Side-chain choices in a minibinder against transketolase

The target is transketolase, a thiamine-dependent enzyme of the pentose phosphate pathway. The site consists of a β-strand and the helices and loops beside it.

The target sequence, which may be a single domain: MALEDLAMFRSVPMSTVFYPSDGVSTEKAVELAANTKGICFIRTSRPENAIIYSNKEDFQIGQAKVVLKSQDDQVTVIGAGVTLHEVAAAFLMKKEKINIRVLDPFTIKPLDRKLILDSARATKGRILTVEDHYYEGGIGEAVSSAVVGEPSVTVTRLAISQVPRSGKPAELLKMFGIDKDAIVQAVKGLVSKA

The starting 84-residue binder: SELLKQFRLVRRVLERMLKRYEERGIENQSLRPALARVRQLEREVKKEVEANPDGEAAPRVIRVEFRFPGGEEITMFANNKPNQ

Predicted starting complex, target first:
């Protein structure tokens, strides 16, 4: 598995790093990358992911998408690719009583700092990041860096901390603690501390 | 040349990734061909830049793809065309 690729791509000066989460956003990322001067990297992880976005959806470099939003959201959850779908499965299909806001970054570099901060402020300063990448150099690190100057904002991170082993995709997600059940437990933990 | 600089940066990234996989004993069949292609493109661009009195390569967009054993795919673009 490519568990350090985002860190390496983020390290390339002036690069653009995409992690689209469905076929629609992937096509938009390819179009943007082909028309952007410089170096672009596009990471995709599951070609058969369910479609999230309408073909009319506008995608721009550095603009994240709000996938789920309601009144009185308690936590902002940020996922991309595989983990965005795990968040959706946890909170759209299971109808949890806890209101959350879900963001899809679309580009990891540049990051949509403004939307992330606005969302954190609207959700009691609680951010949960979930990624299929090592902790080092990944999405959670980018988000943490983006909000570091905000005293009322905290970032809790779910990522991979072990060298991967063979297994079915769902078993690996569970083993790494980044599946839908782990996400629900992390959200419940954050809300109960209030 | 901007294109030559871009290929040098990508080559370094791919070399580092391949070295890390080799140190862990992990084979990645797509990285070696991708690195070879990037190295060849770098050599071709270098020859073009050296042959040109202006020291420039022609504007173009280059796409390189590779896959990881877990099904992850990386598509890279290196683009020295003027923005629209």
């Amino acid at each position: 598995m490519a568990l350090e690729d985002l860190a390496m791509f983020r390290s390339v000066p002036m690069s653009t790093v995409f992690y689209p989460s469905d076929g629609v956003s992937t096509e938009k990322a390819v179009e943007l990358a082909a028309n952007t001067k410089g170096i672009c990297f596009i990471r995709t992880s599951r070609p058969e992911n369910a479609i999230i976005y309408s073909n009319k959806e506008d995608f721009q470099i550095g603009q994240a998408k709000v996938v789920l939003k309601s009144q009185d959201d308690q936590v902002t959850v940020i996922g991309a690719g595989v983990t965005l779908h795990e968040v959706a499965a946890a909170f759209l299909m299971k109808k949890e009583k806890i209101n959350i806001r879900v963001l899809d970054p679309f580009t990891i570099k540049p990051l949509d700092r403004k939307l992330i901060l606005d969302s954190a402020r609207a959700t009691k300063g609680r951010i949960l990041t979930v990624e299929d990448h090592y902790y080092e150099g990944g999405i959670g690190e980018a988000v943490s860096s983006a909000v570091v100057g905000e005293p009322s904002v905290t970032v809790t991170r779910l990522a991979i901390s072990q060298v991967p082993r063979s297994g079915k995709p769902a078993e690996l997600l569970k083993m790494f603690g980044i599946d839908k059940d782990a996400i629900v437990q992390a959200v419940k933990g954050l809300v109960s501390k209030a | 040349s901007e294109l030559l600089k871009q290929f040098r940066l990508v080559r370094r990234v791919l070399e580092r990734m391949l070295k890390r996989y080799e140190e862990r004993g992990i084979e990645n069949q797509s990285l070696r061909p991708a690195l070879a292609r990037v190295r060849q493109l770098e050599r071709e661009v270098k020859k073009e830049v050296e042959a040109n009195p202006d020291g420039e390569a022609a504007p173009r967009v280059i796409r390189v793809e590779f896959r990881f054993p877990g099904g992850e795919e990386i598509t890279m673009f290196a683009n020295n065309k003027p923005n629209q």

All structures here are computer models, and every effect on binding is predicted from them rather than measured.

The binder's second strand pairs with the target backbone from Gly38 to Thr44, while its first helix lies against target Met8, Phe9 and Ile39. Each variant is made from the best design so far, the incumbent, and compared with it.

Arg16→Tyr + Glu73→Lys ranks about level with the starting design, which remains the incumbent. In the first helix, tyrosine rests on target Met8, which arginine only grazes. In the second strand, lysine keeps the backbone pairing with target Thr44 and adds a hydrogen bond to it. These extra contacts bring no net predicted gain.

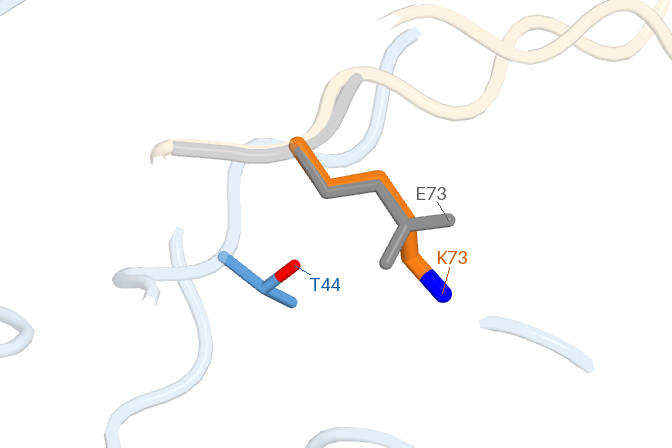
Glu73→Lys beside target Thr44, with the old side chain in gray, the new one in orange and the target in blue. In every panel, a dashed line is a polar contact in that particular model; the text counts only contacts that most of the models share.

Phe68→Leu gives a better predicted binder and becomes the incumbent. This first-strand side chain shifts its contact from target Ala2 to Asp5. Elsewhere, binder Glu2 gains a salt bridge to target Lys37, and binder Tyr21 meets target Ala2. The smaller leucine may let the binder settle more snugly against the site.

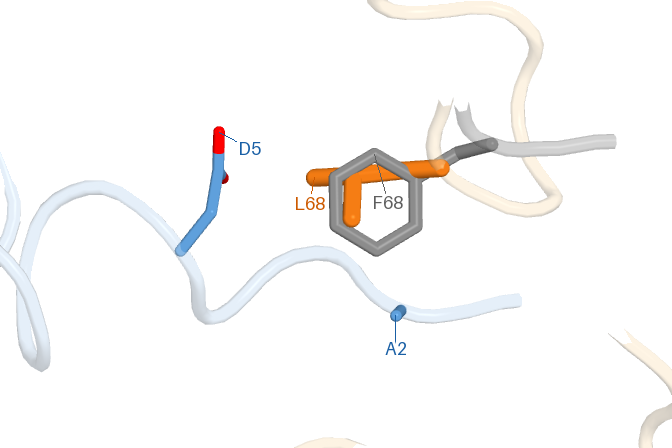
Phe68→Leu with target Ala2 and Asp5.

Val61→Leu + Ile74→Pro ranks far worse, and the binder cannot be placed reliably. In the incumbent, first-strand Val61 hardly reaches target Ala34, whereas second-strand Ile74 sits against target Phe9 and Arg43. Proline lacks an amide hydrogen and tends to disrupt strands, making it the likelier cause, though the edits are not separated.

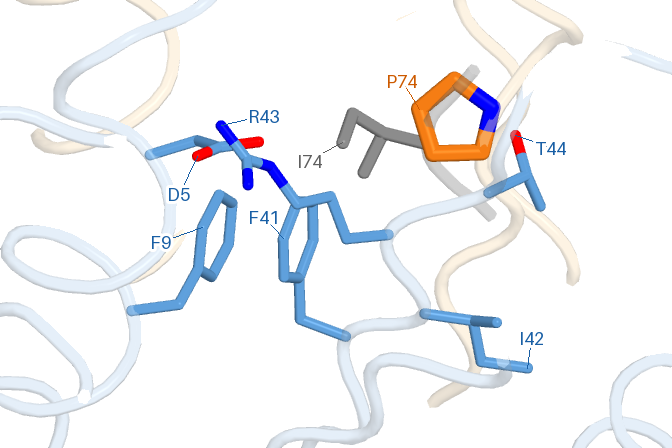
Ile74→Pro with target Asp5, Phe9 and Phe41 through Thr44.

Glu2→Tyr + Arg20→Met, both in the first helix, is predicted to be neutral. Tyrosine trades the salt bridge to target Lys37 for packing against Lys37 and Gly38. Methionine gives up the salt bridge to target Glu4 but touches both Glu4 and Met8. The new packing may offset the lost charge pairs.

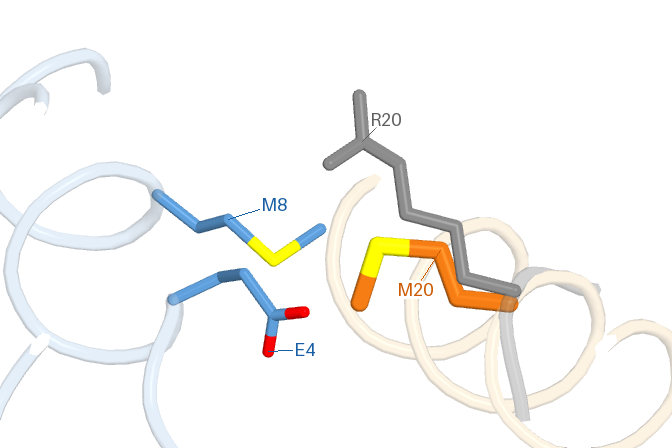
Arg20→Met with target Glu4 and Met8.

Ile74→Met is predicted to diminish binding. Methionine still meets target Phe9 and Arg43 and also reaches Ile42, but binder Glu2 loses its salt bridge to target Lys37, and binder Met17 leaves target Asp5. A flexible, unbranched chain may brace the strand less well than isoleucine, whose branch at the β-carbon favors an extended backbone.

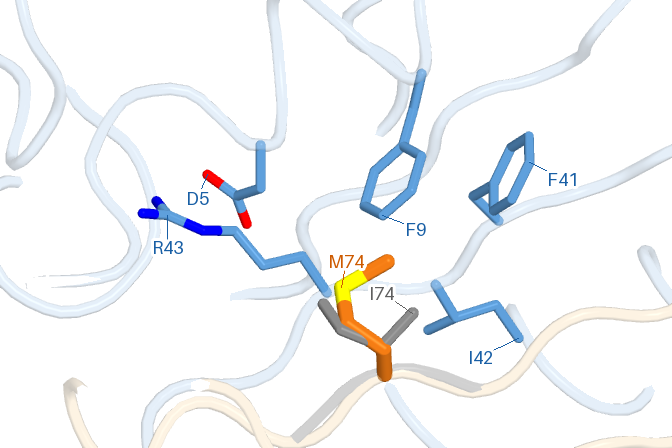
Ile74→Met among target Asp5, Phe9, Phe41, Ile42 and Arg43.

With Ile26→Glu + Thr75→Ile, the ranking hardly moves. Binder loop position 26 loses its contact with target Met1. On the second strand, Ile75 keeps the backbone hydrogen bond to target Ile42 and adds packing against Ile42 and Thr44. A loss and a gain may cancel, or both may matter little.

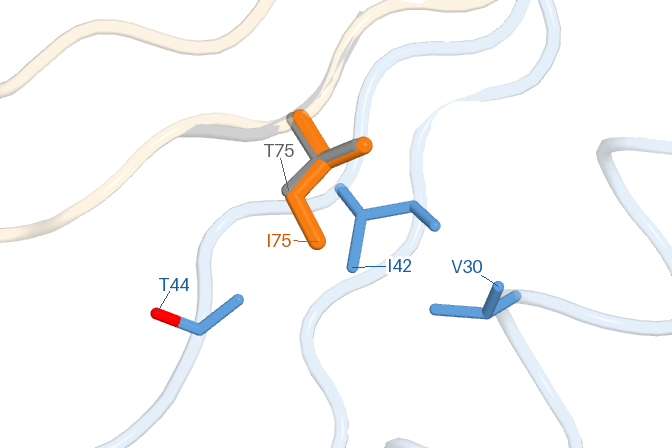
Thr75→Ile with target Val30, Ile42 and Thr44.

Gln6→Arg + Glu72→Leu ranks alongside the incumbent. In the first helix, arginine covers target Gly38 and Ile39 as glutamine does. Second-strand Glu72 has mixed surroundings, forming a salt bridge with target Arg43 while lying near the like-charged Asp132. Leucine removes both attraction and repulsion and touches target Ala2 and Arg43. Binder Pro69 gains a backbone hydrogen bond to Ala2, but binder Tyr21 loses that neighbor and Glu2 its salt bridge, suggesting an even trade.

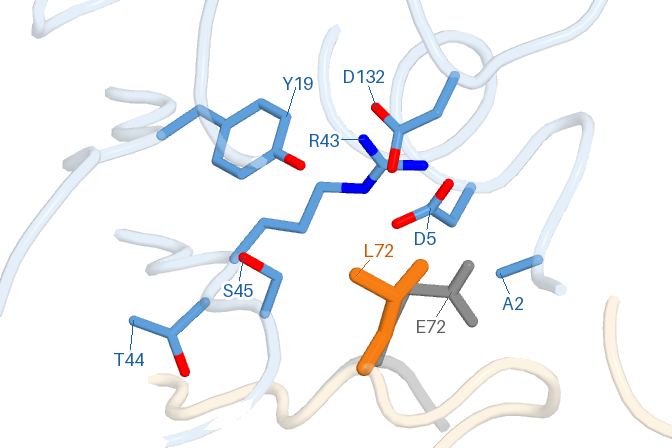
Glu72→Leu with nearby target residues, including Ala2, Arg43 and Asp132.

Ile74→Leu makes a poorer predicted binder. Leucine retains the contacts with target Phe9 and Arg43, yet binder Met17 and Tyr21 lose touch with target Asp5 and Ala2, respectively. Because the two side chains are isomers, shape is a likelier explanation than size: leucine, like methionine, lacks the β-branch.

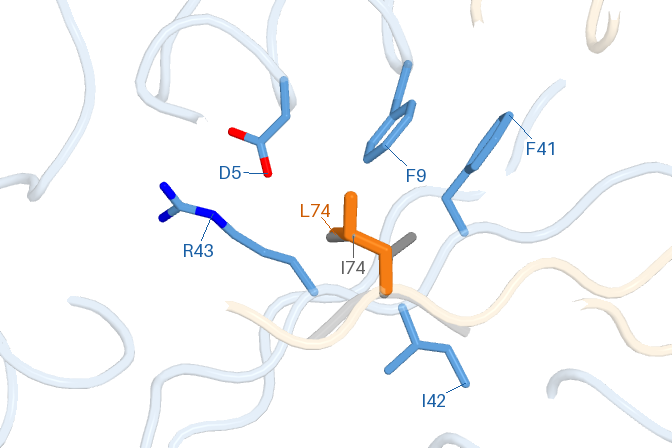
Ile74→Leu among target Asp5, Phe9, Phe41, Ile42 and Arg43.

Glu73→Met leaves predicted binding essentially unchanged. Both residues hydrogen-bond to target Thr44 through the backbone, which may explain why this strand position accepts acidic, basic and nonpolar side chains alike.

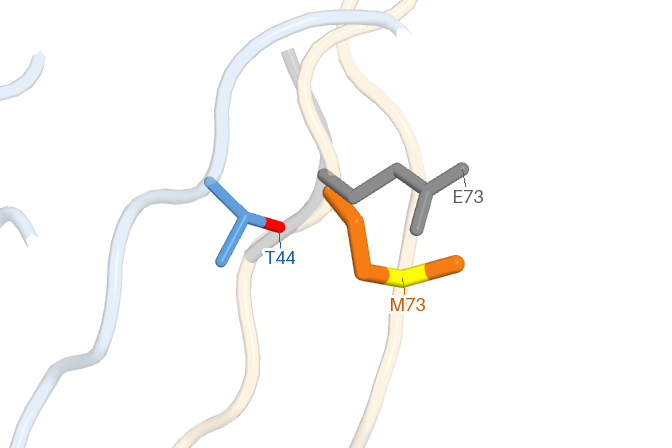
Glu73→Met beside target Thr44.

Gln6→Tyr + Thr75→Trp ranks about the same as the incumbent. Tyrosine keeps the helix's contacts with target Gly38 and Ile39. Tryptophan preserves the backbone bond to target Ile42 and spreads onto Val30 and Thr44, while binder Phe77 loses its contact with Val30. The large ring may simply take over surface that its neighbor already covers.

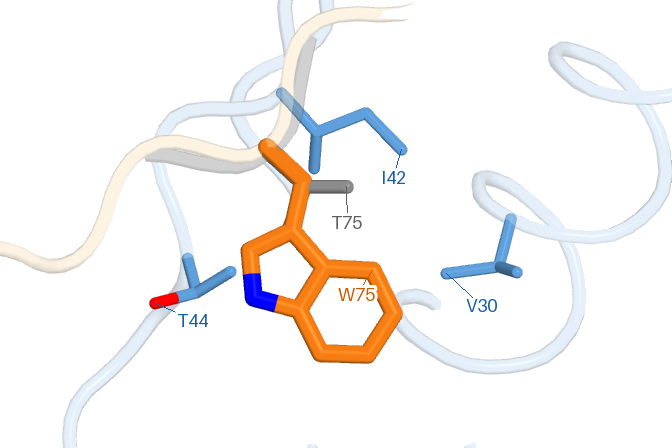
Thr75→Trp with target Val30, Ile42 and Thr44.

Ile74→Asp is predicted to be strongly deleterious. No dependable model of the complex emerges, so new contacts cannot be read. Aspartate would put a short, charged group where isoleucine covers target Phe9. Burying that charge, together with aspartate's poor fit to strands, probably costs more than nearby target Arg43 could repay.

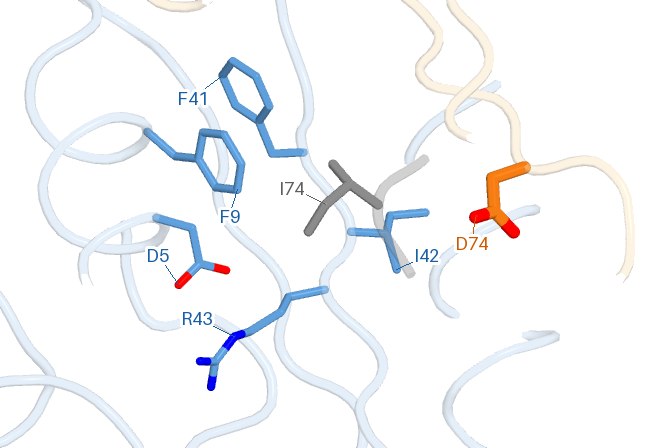
Ile74→Asp laid onto the incumbent's pose, with target Asp5, Phe9 and Phe41 through Arg43.

Arg20→His + Phe77→Asp is a far poorer predicted binder, with no trustworthy bound arrangement. In the incumbent, Arg20 pairs with target Glu4, and second-strand Phe77 lies on a nonpolar patch of target Val30, Ala33, Ala34 and Ile42. Since the Met20 variant tolerates losing that salt bridge, suspicion falls on placing a charge against the patch, although histidine may contribute.

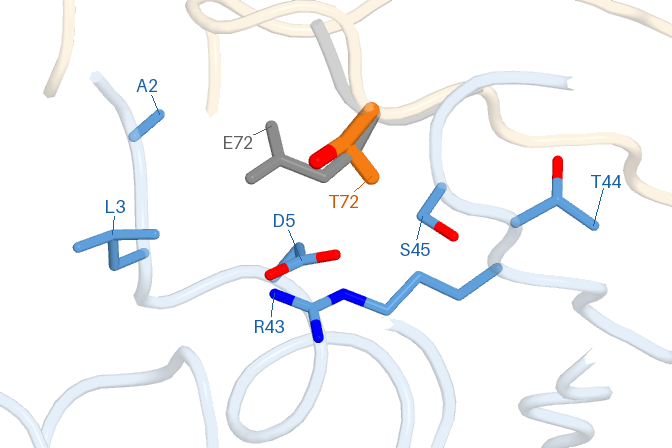
Correction of order is needed here.

WaitGlu72→Thr, which precedes Arg20→His + Phe77→Asp in the series and is made from the same incumbent, is predicted to be neutral. Threonine still touches target Arg43 but has neither the salt bridge to it nor the repulsion from target Asp132. Removing the charge is evidently not enough for a gain.

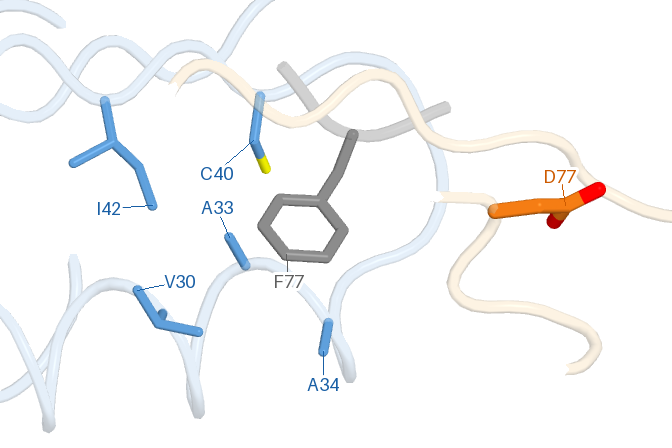
Phe77→Asp laid onto the incumbent's pose, with target Val30, Ala33, Ala34, Cys40 and Ile42.

Pro33→Asp + Glu72→Ile is predicted to boost binding, and both edits pass into the incumbent. Position 33, in the second helix, has no lasting target contact before or after. Ile72 exchanges glutamate's charge interactions for packing against target Ala2, Arg43 and Ser45. Binder Pro69 and Gly71 gain backbone hydrogen bonds to target Ala2 and Arg46, respectively. Isoleucine combines leucine's nonpolar bulk with threonine's β-branch and may suit the strand for that reason, but its effect is not isolated from that of Asp33.

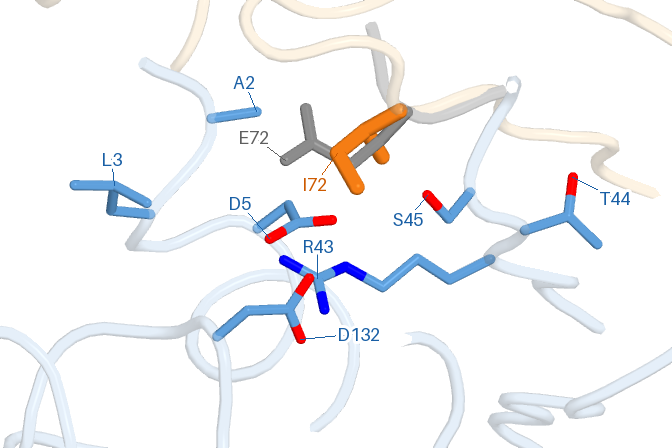
Glu72→Ile with nearby target residues, including Ala2, Arg43, Ser45 and Asp132.

Glu2→Tyr ranks level with the new incumbent and is not kept. The salt bridge to target Lys37 again gives way to ring contacts with Lys37 and Gly38, and binder Gln6 gains a hydrogen bond to the Gly38 backbone. The two arrangements appear interchangeable.

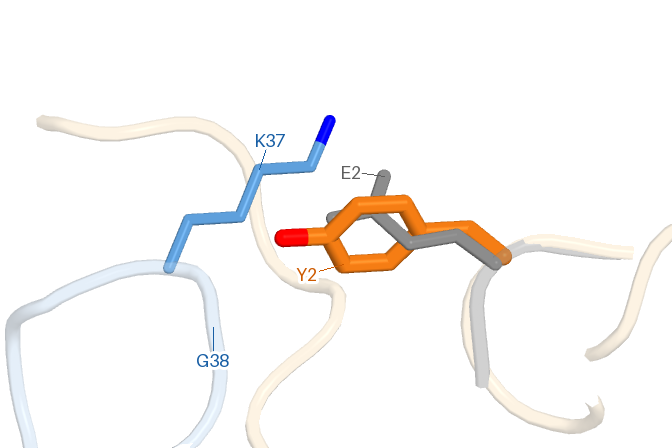
Glu2→Tyr with target Lys37 and Gly38.

The best design carries Pro33→Asp + Phe68→Leu + Glu72→Ile. It ranks far better than the start, and its interface is modelled with confidence.

Its sequence: SELLKQFRLVRRVLERMLKRYEERGIENQSLRDALARVRQLEREVKKEVEANPDGEAAPRVIRVEFRLPGGIEITMFANNKPNQ

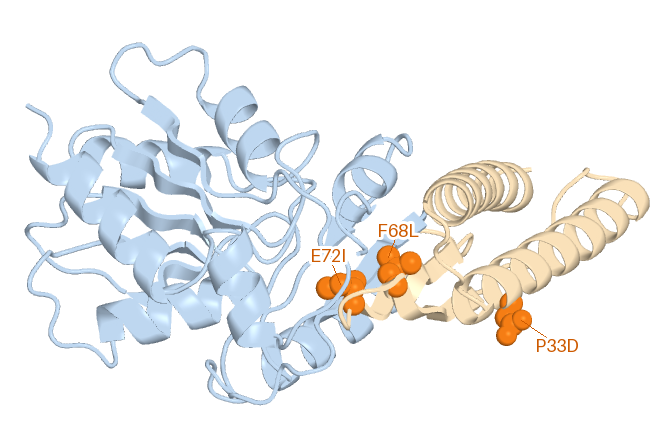
The final complex, with the target in pale blue, the binder in pale orange and the changed side chains Asp33, Leu68 and Ile72 as orange spheres.

The predictions favor a binder whose second strand pairs with the target backbone through positions 73, 75, 77 and 79, while its first helix sets Leu9 and Val10 on target Ile39 and Met17 on target Met8 and Phe9. They favor isoleucine at binder position 74, leucine over phenylalanine at 68 and, on the evidence of paired edits, isoleucine at 72 and a large nonpolar residue such as phenylalanine at 77. Binder positions 2, 6, 73 and 75 accept varied side chains. The changes to avoid are replacing Ile74, even conservatively, placing charge against the target's nonpolar patches and, probably, putting proline in the pairing strand.